Mutating an antibody against nuclear transport factor 2

The target is nuclear transport factor 2 from Clonostachys: MAAPDIPTLVTQFVENHYLPDYDRNRGIISKYYHPQAMLTFESENHVGSEAIQAKLNSLPFQEIRHDKPNVRVQPSVTDGFVIALITGHFEASGLDKPFGFSQVFQLKVPDTLQADQFLICNDVFLLAF

The starting antibody Fv, with its heavy (H:) and light (L:) chains each numbered sequentially, is: VH: EVQLQQSGAELVKPGASVKLSCTASGFTGRVYEMHWVKQRPEQGLEWIGRILPQDGYKKYDPKFQGKATITADTSSNSAYLQLSSLTSEDTAVYYCSRKDILSPDEYWGQGTLVTVSA VL: DIQMTQSPSSLSASLGGKVTITCKASQDIKNFLAWYQHKPGKGPRLLIHYASKLQPGIPSRFSGSGSGRDYSFSISNLEPEDIATYYCLQSKSISTFGGGTKLEIK

Folding the sequences together gives this model.
Amino acid sequence: MAAPDIPTLVTQFVENHYLPDYDRNRGIISKYYHPQAMLTFESENHVGSEAIQAKLNSLPFQEIRHDKPNVRVQPSVTDGFVIALITGHFEASGLDKPFGFSQVFQLKVPDTLQADQFLICNDVFLLAF
Amino acid sequence: EVQLQQSGAELVKPGASVKLSCTASGFTGRVYEMHWVKQRPEQGLEWIGRILPQDGYKKYDPKFQGKATITADTSSNSAYLQLSSLTSEDTAVYYCSRKDILSPDEYWGQGTLVTVSA
Amino acid sequence: DIQMTQSPSSLSASLGGKVTITCKASQDIKNFLAWYQHKPGKGPRLLIHYASKLQPGIPSRFSGSGSGRDYSFSISNLEPEDIATYYCLQSKSISTFGGGTKLEIK
Repeated sequence: MAAPDIPTLVTQFVENHYLPDYDRNRGIISKYYHPQAMLTFESENHVGSEAIQAKLNSLPFQEIRHDKPNVRVQPSVTDGFVIALITGHFEASGLDKPFGFSQVFQLKVPDTLQADQFLICNDVFLLAF
Repeated sequence: EVQLQQSGAELVKPGASVKLSCTASGFTGRVYEMHWVKQRPEQGLEWIGRILPQDGYKKYDPKFQGKATITADTSSNSAYLQLSSLTSEDTAVYYCSRKDILSPDEYWGQGTLVTVSA
Repeated sequence: DIQMTQSPSSLSASLGGKVTITCKASQDIKNFLAWYQHKPGKGPRLLIHYASKLQPGIPSRFSGSGSGRDYSFSISNLEPEDIATYYCLQSKSISTFGGGTKLEIK
């Protein structure tokens, strides 16, 4: 049986680790971010995993649930990194309809090739309509 | 220094229509709701409805269906409340508010007095 | 659709004291409830969202609690600037204000 390829591992990271942990306990999500990562959240830039955690904690949702997303993965020109485009929908407390989103990660591929050990270096998030 | 500036007081005759405006300045959020609220003299607040300008999604309290029409223009950062077939029951102060979707931020205009006088 | 019953309609309390205001919904609103302060000549001010979450910049002497259909709002250490009318607002299905509570300080 062949080892999973990188796109399969990235999809597992997003679907089985990042989004479920985001939905279950957003207060720990910074564990997936590089200490120097940048989040662009709509038009706001947040630099460093601590600032990113503070931004995500400030969101007004107490409960959130992501639907299964579409994930597309492309190698970066920089060795050891990949780009992931994520599109999907979520429902959240205080919202009276699902909202679409698009999100781009640049991910550092872990030497261990374990899906839960990817690090997010760049994160760009927009609501989609 | 964010601001919601509402249009000036209106004195109108029964049966007419009026269109109130609410203009935002200094805001940076892209996705937000604009709400309208009515307060008759010496009475409480009544929610009229809201619009999500990004996709035009609207909701109204059923008691304002046919009375109120909410619209928005993202290019001018404005929302509007049109009231039709005015009666004395429409004499009130009307407030707009802006509620961001992705933050706890919420702001209110100063209110616009509409007086319907025969 | 969803009716909100707010009690009491008026209150008189002393400086430094504590007051509690209640709202009861006609059905379960799953904590989609906010509390507003309204002073004459100004727009309403959001104090608390999602039943118990304090807005940024609002003093901790304001608090909210409750679940299901039954919700409470309290102000402790009353100050003169707390003279206002207070409203609950449900937002589970469209939005509906409670009838309001006028607070006076004697």

All structures and effects on binding described here come from computation, not from experimental measurement.

What do H:Val31→Ala and H:Tyr57→His do together? The valine, in CDR-H1, rests against the target's Leu127 and Phe129, and the tyrosine, in CDR-H2, lies against its Lys97. (Residues without a prefix always belong to the target.)

Prediction: Predicted affinity increases, and this design becomes the parent sequence. The alanine only grazes its neighbours, while the histidine keeps the Lys97 contact. H:Arg30 and H:Leu52 now reach Phe129, and H:Lys59 trades its salt bridge with Asp96 for a hydrogen bond to that residue's backbone. Smaller side chains may let the loops settle closer, though either mutation could be responsible.

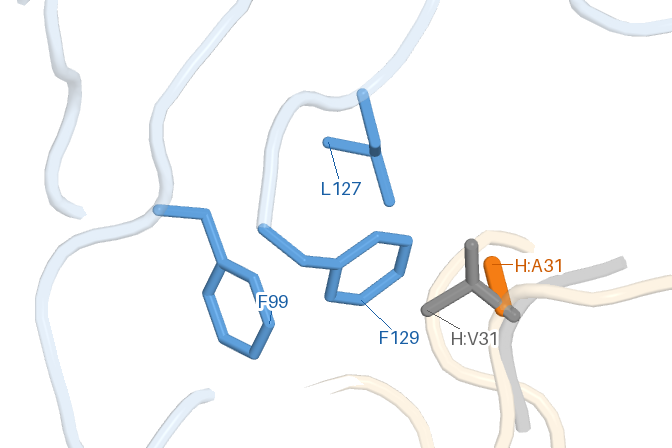
H:Val31→Ala near Phe99, Leu127 and Phe129, with the old side chain in gray, the new one in orange and target residues in blue. The close-ups each come from a single predicted structure, whose polar contacts are dashed; the text goes by what most predictions agree on, which may be fewer bonds.

What happens with L:Lys53→Arg? This CDR-L2 lysine only brushes Gln62.

Prediction: Predicted affinity holds steady, so the parent sequence stays. The arginine lies against Gln62 and hydrogen-bonds to it, while H:Leu102 loses contact with Glu42. The new bond may be worth little more than the bonds to water it replaces.

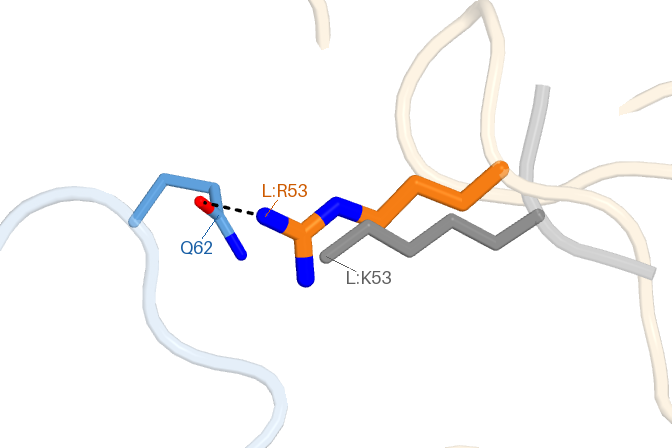
L:Lys53→Arg beside Gln62.

How does H:Arg30→Lys fare alongside H:His57→Tyr? The CDR-H1 arginine forms a salt bridge with Glu42, hydrogen-bonds to the Leu127 backbone and touches Phe129. The histidine sits against Lys97.

Prediction: The pair is predicted to diminish binding and is dropped. Lysine keeps the charge but hardly reaches Glu42 or Phe129, probably because it lacks arginine's broad guanidinium group. The tyrosine still meets Lys97, but H:Lys59 reverts from the backbone bond to the salt bridge with Asp96. Both mutations may contribute.

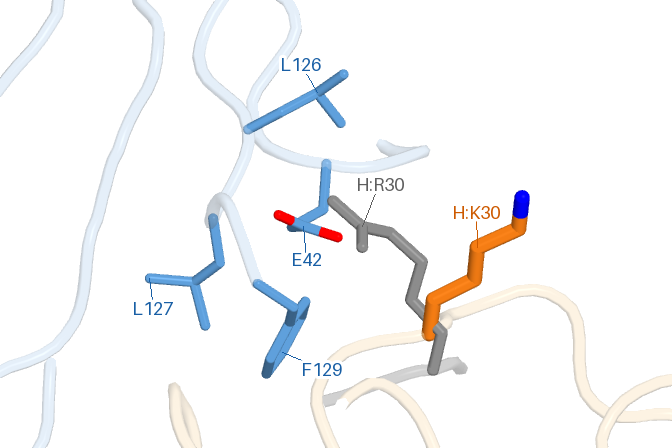
H:Arg30→Lys with Glu42, Leu126, Leu127 and Phe129.

What about H:Leu52→Pro with L:Phe32→Lys? The CDR-H2 leucine nestles against Phe99 and Phe129, and the CDR-L1 phenylalanine covers Ser93 and Gly94.

Prediction: Predicted affinity decreases sharply, and neither mutation is kept. The proline makes no lasting contact, and the lysine touches only Ser93. H:His57 also leaves Lys97 and H:Lys59 loses its hold on the Asp96 backbone, suggesting that proline distorts CDR-H2, although the lysine may share the blame.

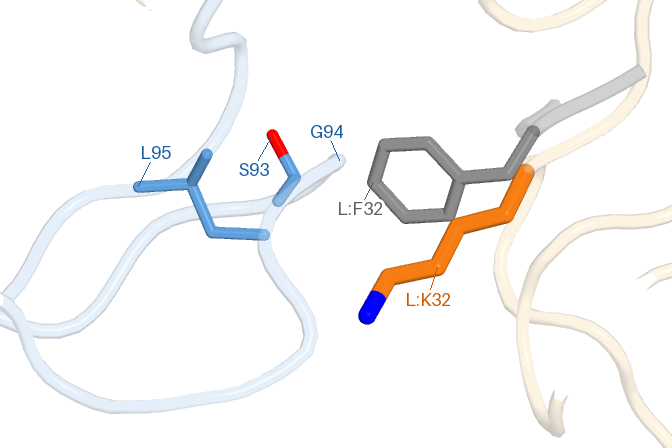
L:Phe32→Lys near Ser93, Gly94 and Leu95.

What is the effect of H:Ile101→Tyr and L:Phe32→Met? The isoleucine, in CDR-H3, contacts Phe99, while the phenylalanine lies over Ser93 and Gly94.

Prediction: This design is predicted to diminish binding, leaving the parent sequence in place. The tyrosine touches both Leu95 and Phe99, but the methionine only skims Ser93 and Gly94. The H:His57 contact with Lys97 and the H:Lys59 backbone bond both disappear. A bulky ring at H:101 might displace the neighbouring loop, but its effect cannot be separated from the methionine's.

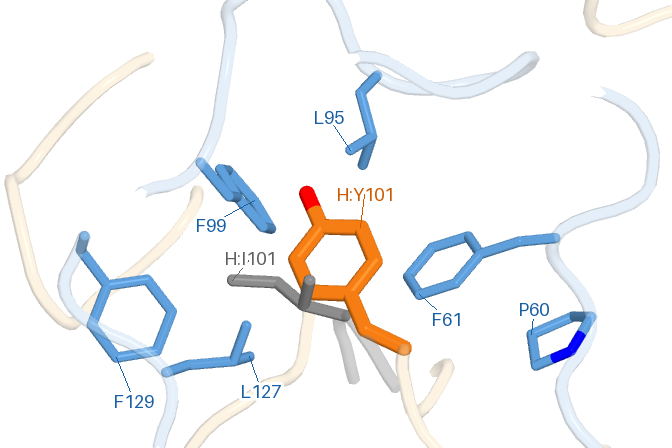
H:Ile101→Tyr among Pro60, Phe61, Leu95, Phe99, Leu127 and Phe129.

How does the interface respond to L:Tyr50→Gly? This CDR-L2 tyrosine leans on Gln62.

Prediction: Predicted affinity is essentially unchanged, and the tyrosine stays. Glycine leaves only a faint contact with Gln62. Since losing a whole ring matters so little, this contact probably contributes little.

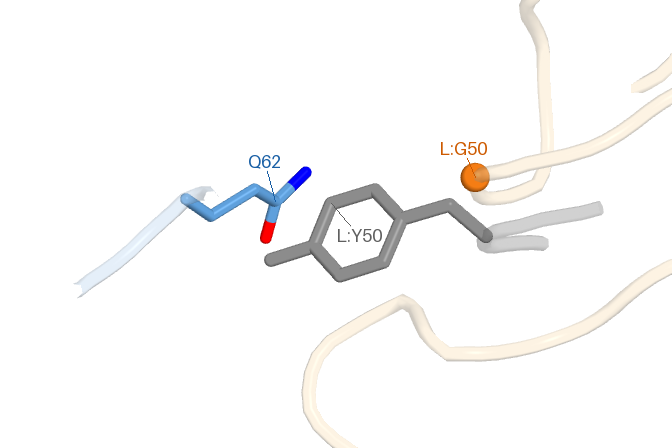
L:Tyr50→Gly beside Gln62.

What if H:Arg30→Lys is combined with H:Leu52→Gln? The arginine engages Glu42, the Leu127 backbone and Phe129, and the leucine spans Phe99 and Phe129.

Prediction: Predicted affinity decreases, so the design is set aside. Lysine again loses the salt bridge and the hydrogen bond, glutamine retains only Phe99, and the H:Lys59 bond to the Asp96 backbone goes too. A polar amide is plausibly a poor partner for two phenylalanines, though the lysine could account for the decline.

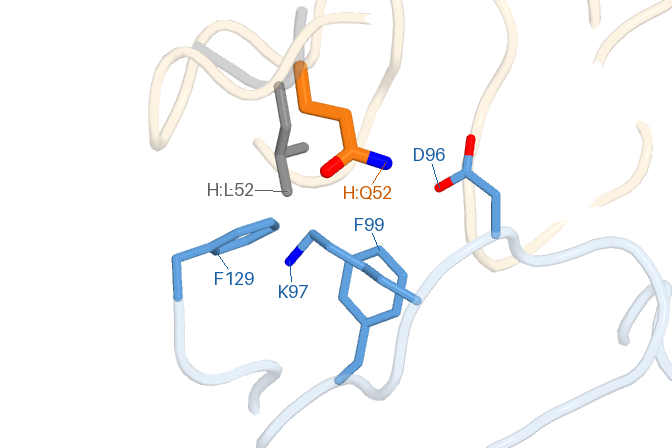
H:Leu52→Gln with Asp96, Lys97, Phe99 and Phe129.

How do H:Glu33→Pro and L:Phe32→Trp work out? The CDR-H1 glutamate sits close to the similarly charged Asp96, and the phenylalanine contacts Ser93 and Gly94.

Prediction: Together they are predicted to diminish binding, and both are discarded. The proline has no stable target contact, so the like-charge pairing is gone. The tryptophan keeps both contacts and adds a hydrogen bond to Ser93. These apparent gains do not explain the result; proline may strain the loop, or tryptophan may be too large.

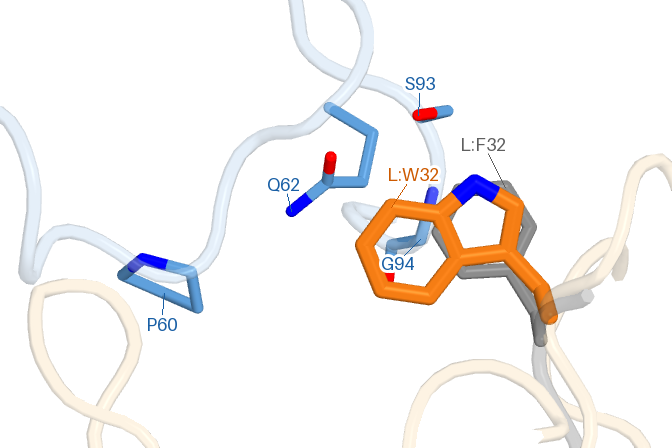
L:Phe32→Trp near Pro60, Gln62, Ser93 and Gly94.

What does H:Gln54→Glu do on its own? This CDR-H2 glutamine rests on Phe129.

Prediction: The mutation is predicted to boost binding and joins the parent sequence. Glutamate has nearly the same shape and still rests on Phe129, while L:Phe32 slips off Gly94. The added negative charge may suit the local electrostatics, but no new salt bridge appears to support that explanation.

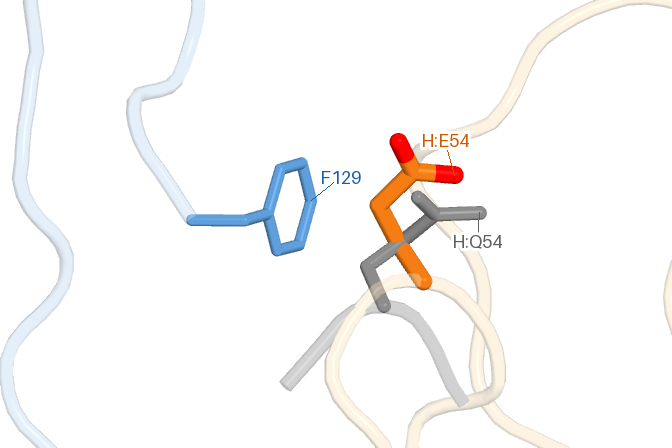
H:Gln54→Glu beside Phe129.

What happens when H:His57→Tyr is made alone? The histidine lies against Lys97.

Prediction: Predicted affinity decreases steeply, so histidine remains. Tyrosine still touches Lys97 and L:Phe32 regains Gly94, but two hydrogen bonds vanish: H:Lys59 to the Asp96 backbone and L:Tyr50 to Glu63. That backbone bond is missing from every design with tyrosine here, suggesting that the smaller histidine lets CDR-H2 fit the target loop better.

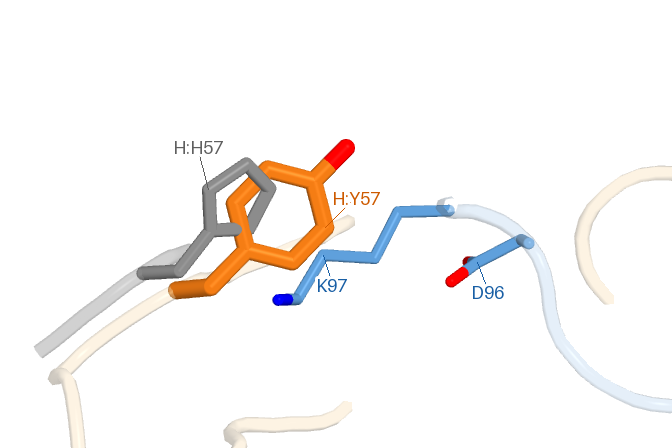
H:His57→Tyr with Asp96 and Lys97.

What comes of H:Leu52→Phe with L:Phe32→Tyr? The leucine contacts Phe99 and Phe129, and the phenylalanine now touches just Ser93.

Prediction: The combination is predicted to diminish binding greatly and is not kept. Each new ring touches more of the target, with H:Phe52 adding Lys97 and L:Tyr32 adding Gly94. However, H:Asp55 loses Phe129 and L:Tyr50 loses its bond to Glu63. Extra bulk at either site may crowd the interface.

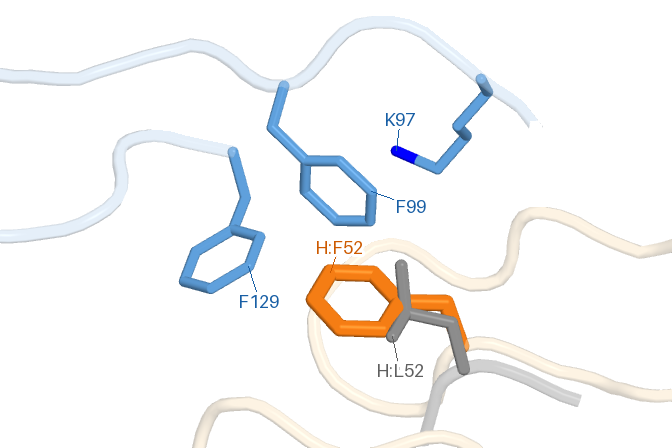
H:Leu52→Phe among Lys97, Phe99 and Phe129.

What does H:Gly29→Ser change? This CDR-H1 glycine has no persistent contact with the target.

Prediction: There is no appreciable shift in predicted affinity, and the parent sequence keeps its glycine. Serine also stays clear of the target, which probably explains the indifference.

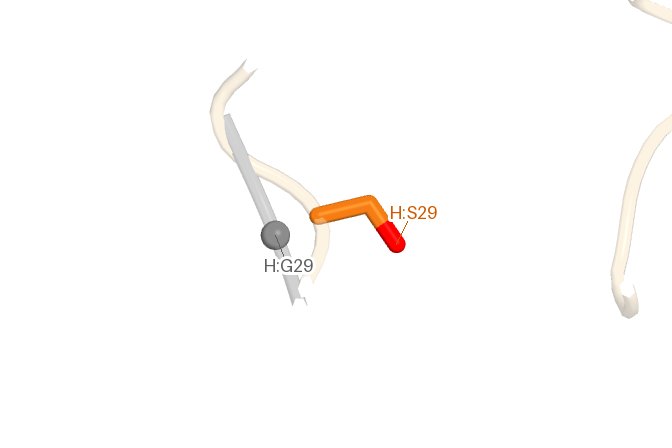
H:Gly29→Ser, with no target residue near enough to show.

How do H:Leu52→Ile and L:Phe32→Ile fare? The leucine lies against Phe99 and Phe129, and the phenylalanine against Ser93.

Prediction: Predicted affinity increases, and both mutations enter the parent sequence. The isoleucines keep the same partners, while L:Tyr50 loses its Glu63 bond and L:Lys53 leaves Gln62. With no contacts gained, the reason is unclear. Compact, branched side chains may fit more snugly, but neither mutation can be credited alone.

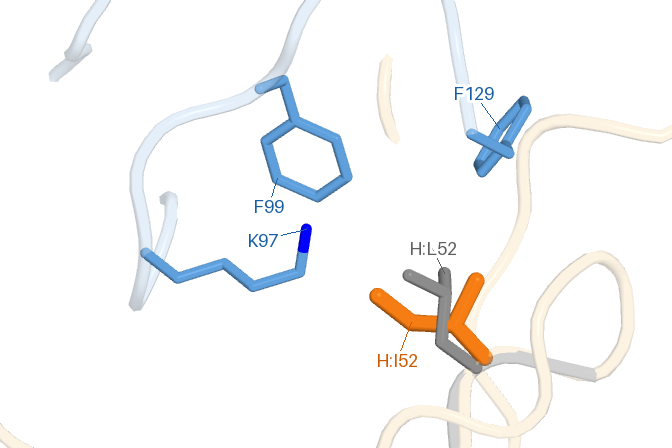
H:Leu52→Ile with Lys97, Phe99 and Phe129.

What about H:Asp55→Thr together with H:Ser103→Ala? The CDR-H2 aspartate touches Phe129, and the CDR-H3 serine just grazes Pro60.

Prediction: A large decrease in predicted affinity leaves the parent sequence as it is. Both new residues keep the old contacts, H:Ala31 gains Phe129, and H:Ile101 loses Leu95. Such modest changes hardly explain the drop. Losing a negative charge near Lys97 may matter, or either original residue may help shape its loop.

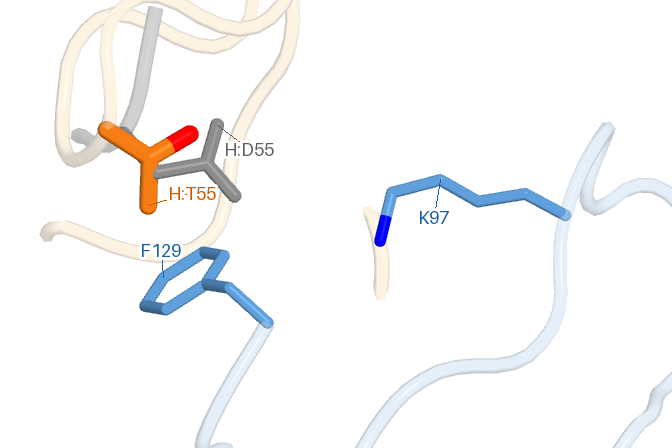
H:Asp55→Thr near Lys97 and Phe129.

The best design overall carries H:Val31→Ala, H:Leu52→Ile, H:Gln54→Glu, H:Tyr57→His and L:Phe32→Ile. Its interface is confidently modelled, and its predicted affinity is far above that of the starting antibody.

Its sequence is: VH: EVQLQQSGAELVKPGASVKLSCTASGFTGRAYEMHWVKQRPEQGLEWIGRIIPEDGHKKYDPKFQGKATITADTSSNSAYLQLSSLTSEDTAVYYCSRKDILSPDEYWGQGTLVTVSA VL: DIQMTQSPSSLSASLGGKVTITCKASQDIKNILAWYQHKPGKGPRLLIHYASKLQPGIPSRFSGSGSGRDYSFSISNLEPEDIATYYCLQSKSISTFGGGTKLEIK

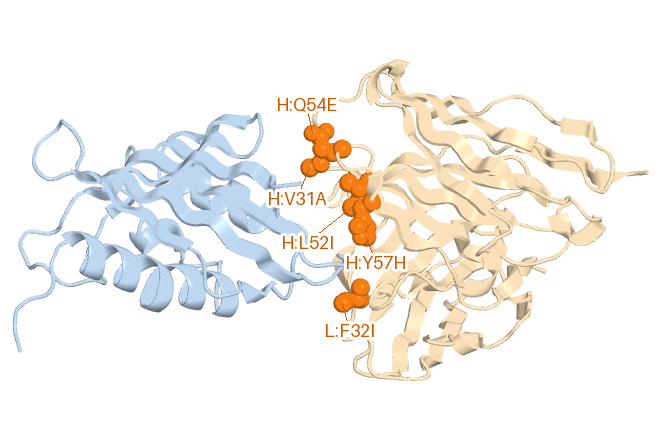
The final complex, with the target in pale blue, the antibody in pale orange and the mutated side chains as orange spheres.

Against this target, the predictions favor an interface carried by the heavy chain, with aliphatic side chains on the hydrophobic surface. H:Ile52 meets Phe99 and Phe129, H:Ile101 meets those two plus Leu95 and Leu127, and H:Leu102 covers Phe41, Phe61 and Leu127. Around this core, they favor arginine at H:30 for Glu42 and the Leu127 backbone, acidic residues at H:54 and H:55, and histidine at H:57 against Lys97, while H:Arg50 and H:Lys59 hold Asp96. Alanine suffices at H:31 and isoleucine at L:32, and the light-chain contacts with Gln62 seem to matter little.

The clearest thing to avoid is tyrosine at H:57. The predictions also disfavor lysine at H:30, proline at H:33 or H:52, glutamine at H:52, and larger rings at H:52, H:101 or L:32, although each of these appears only alongside a second mutation.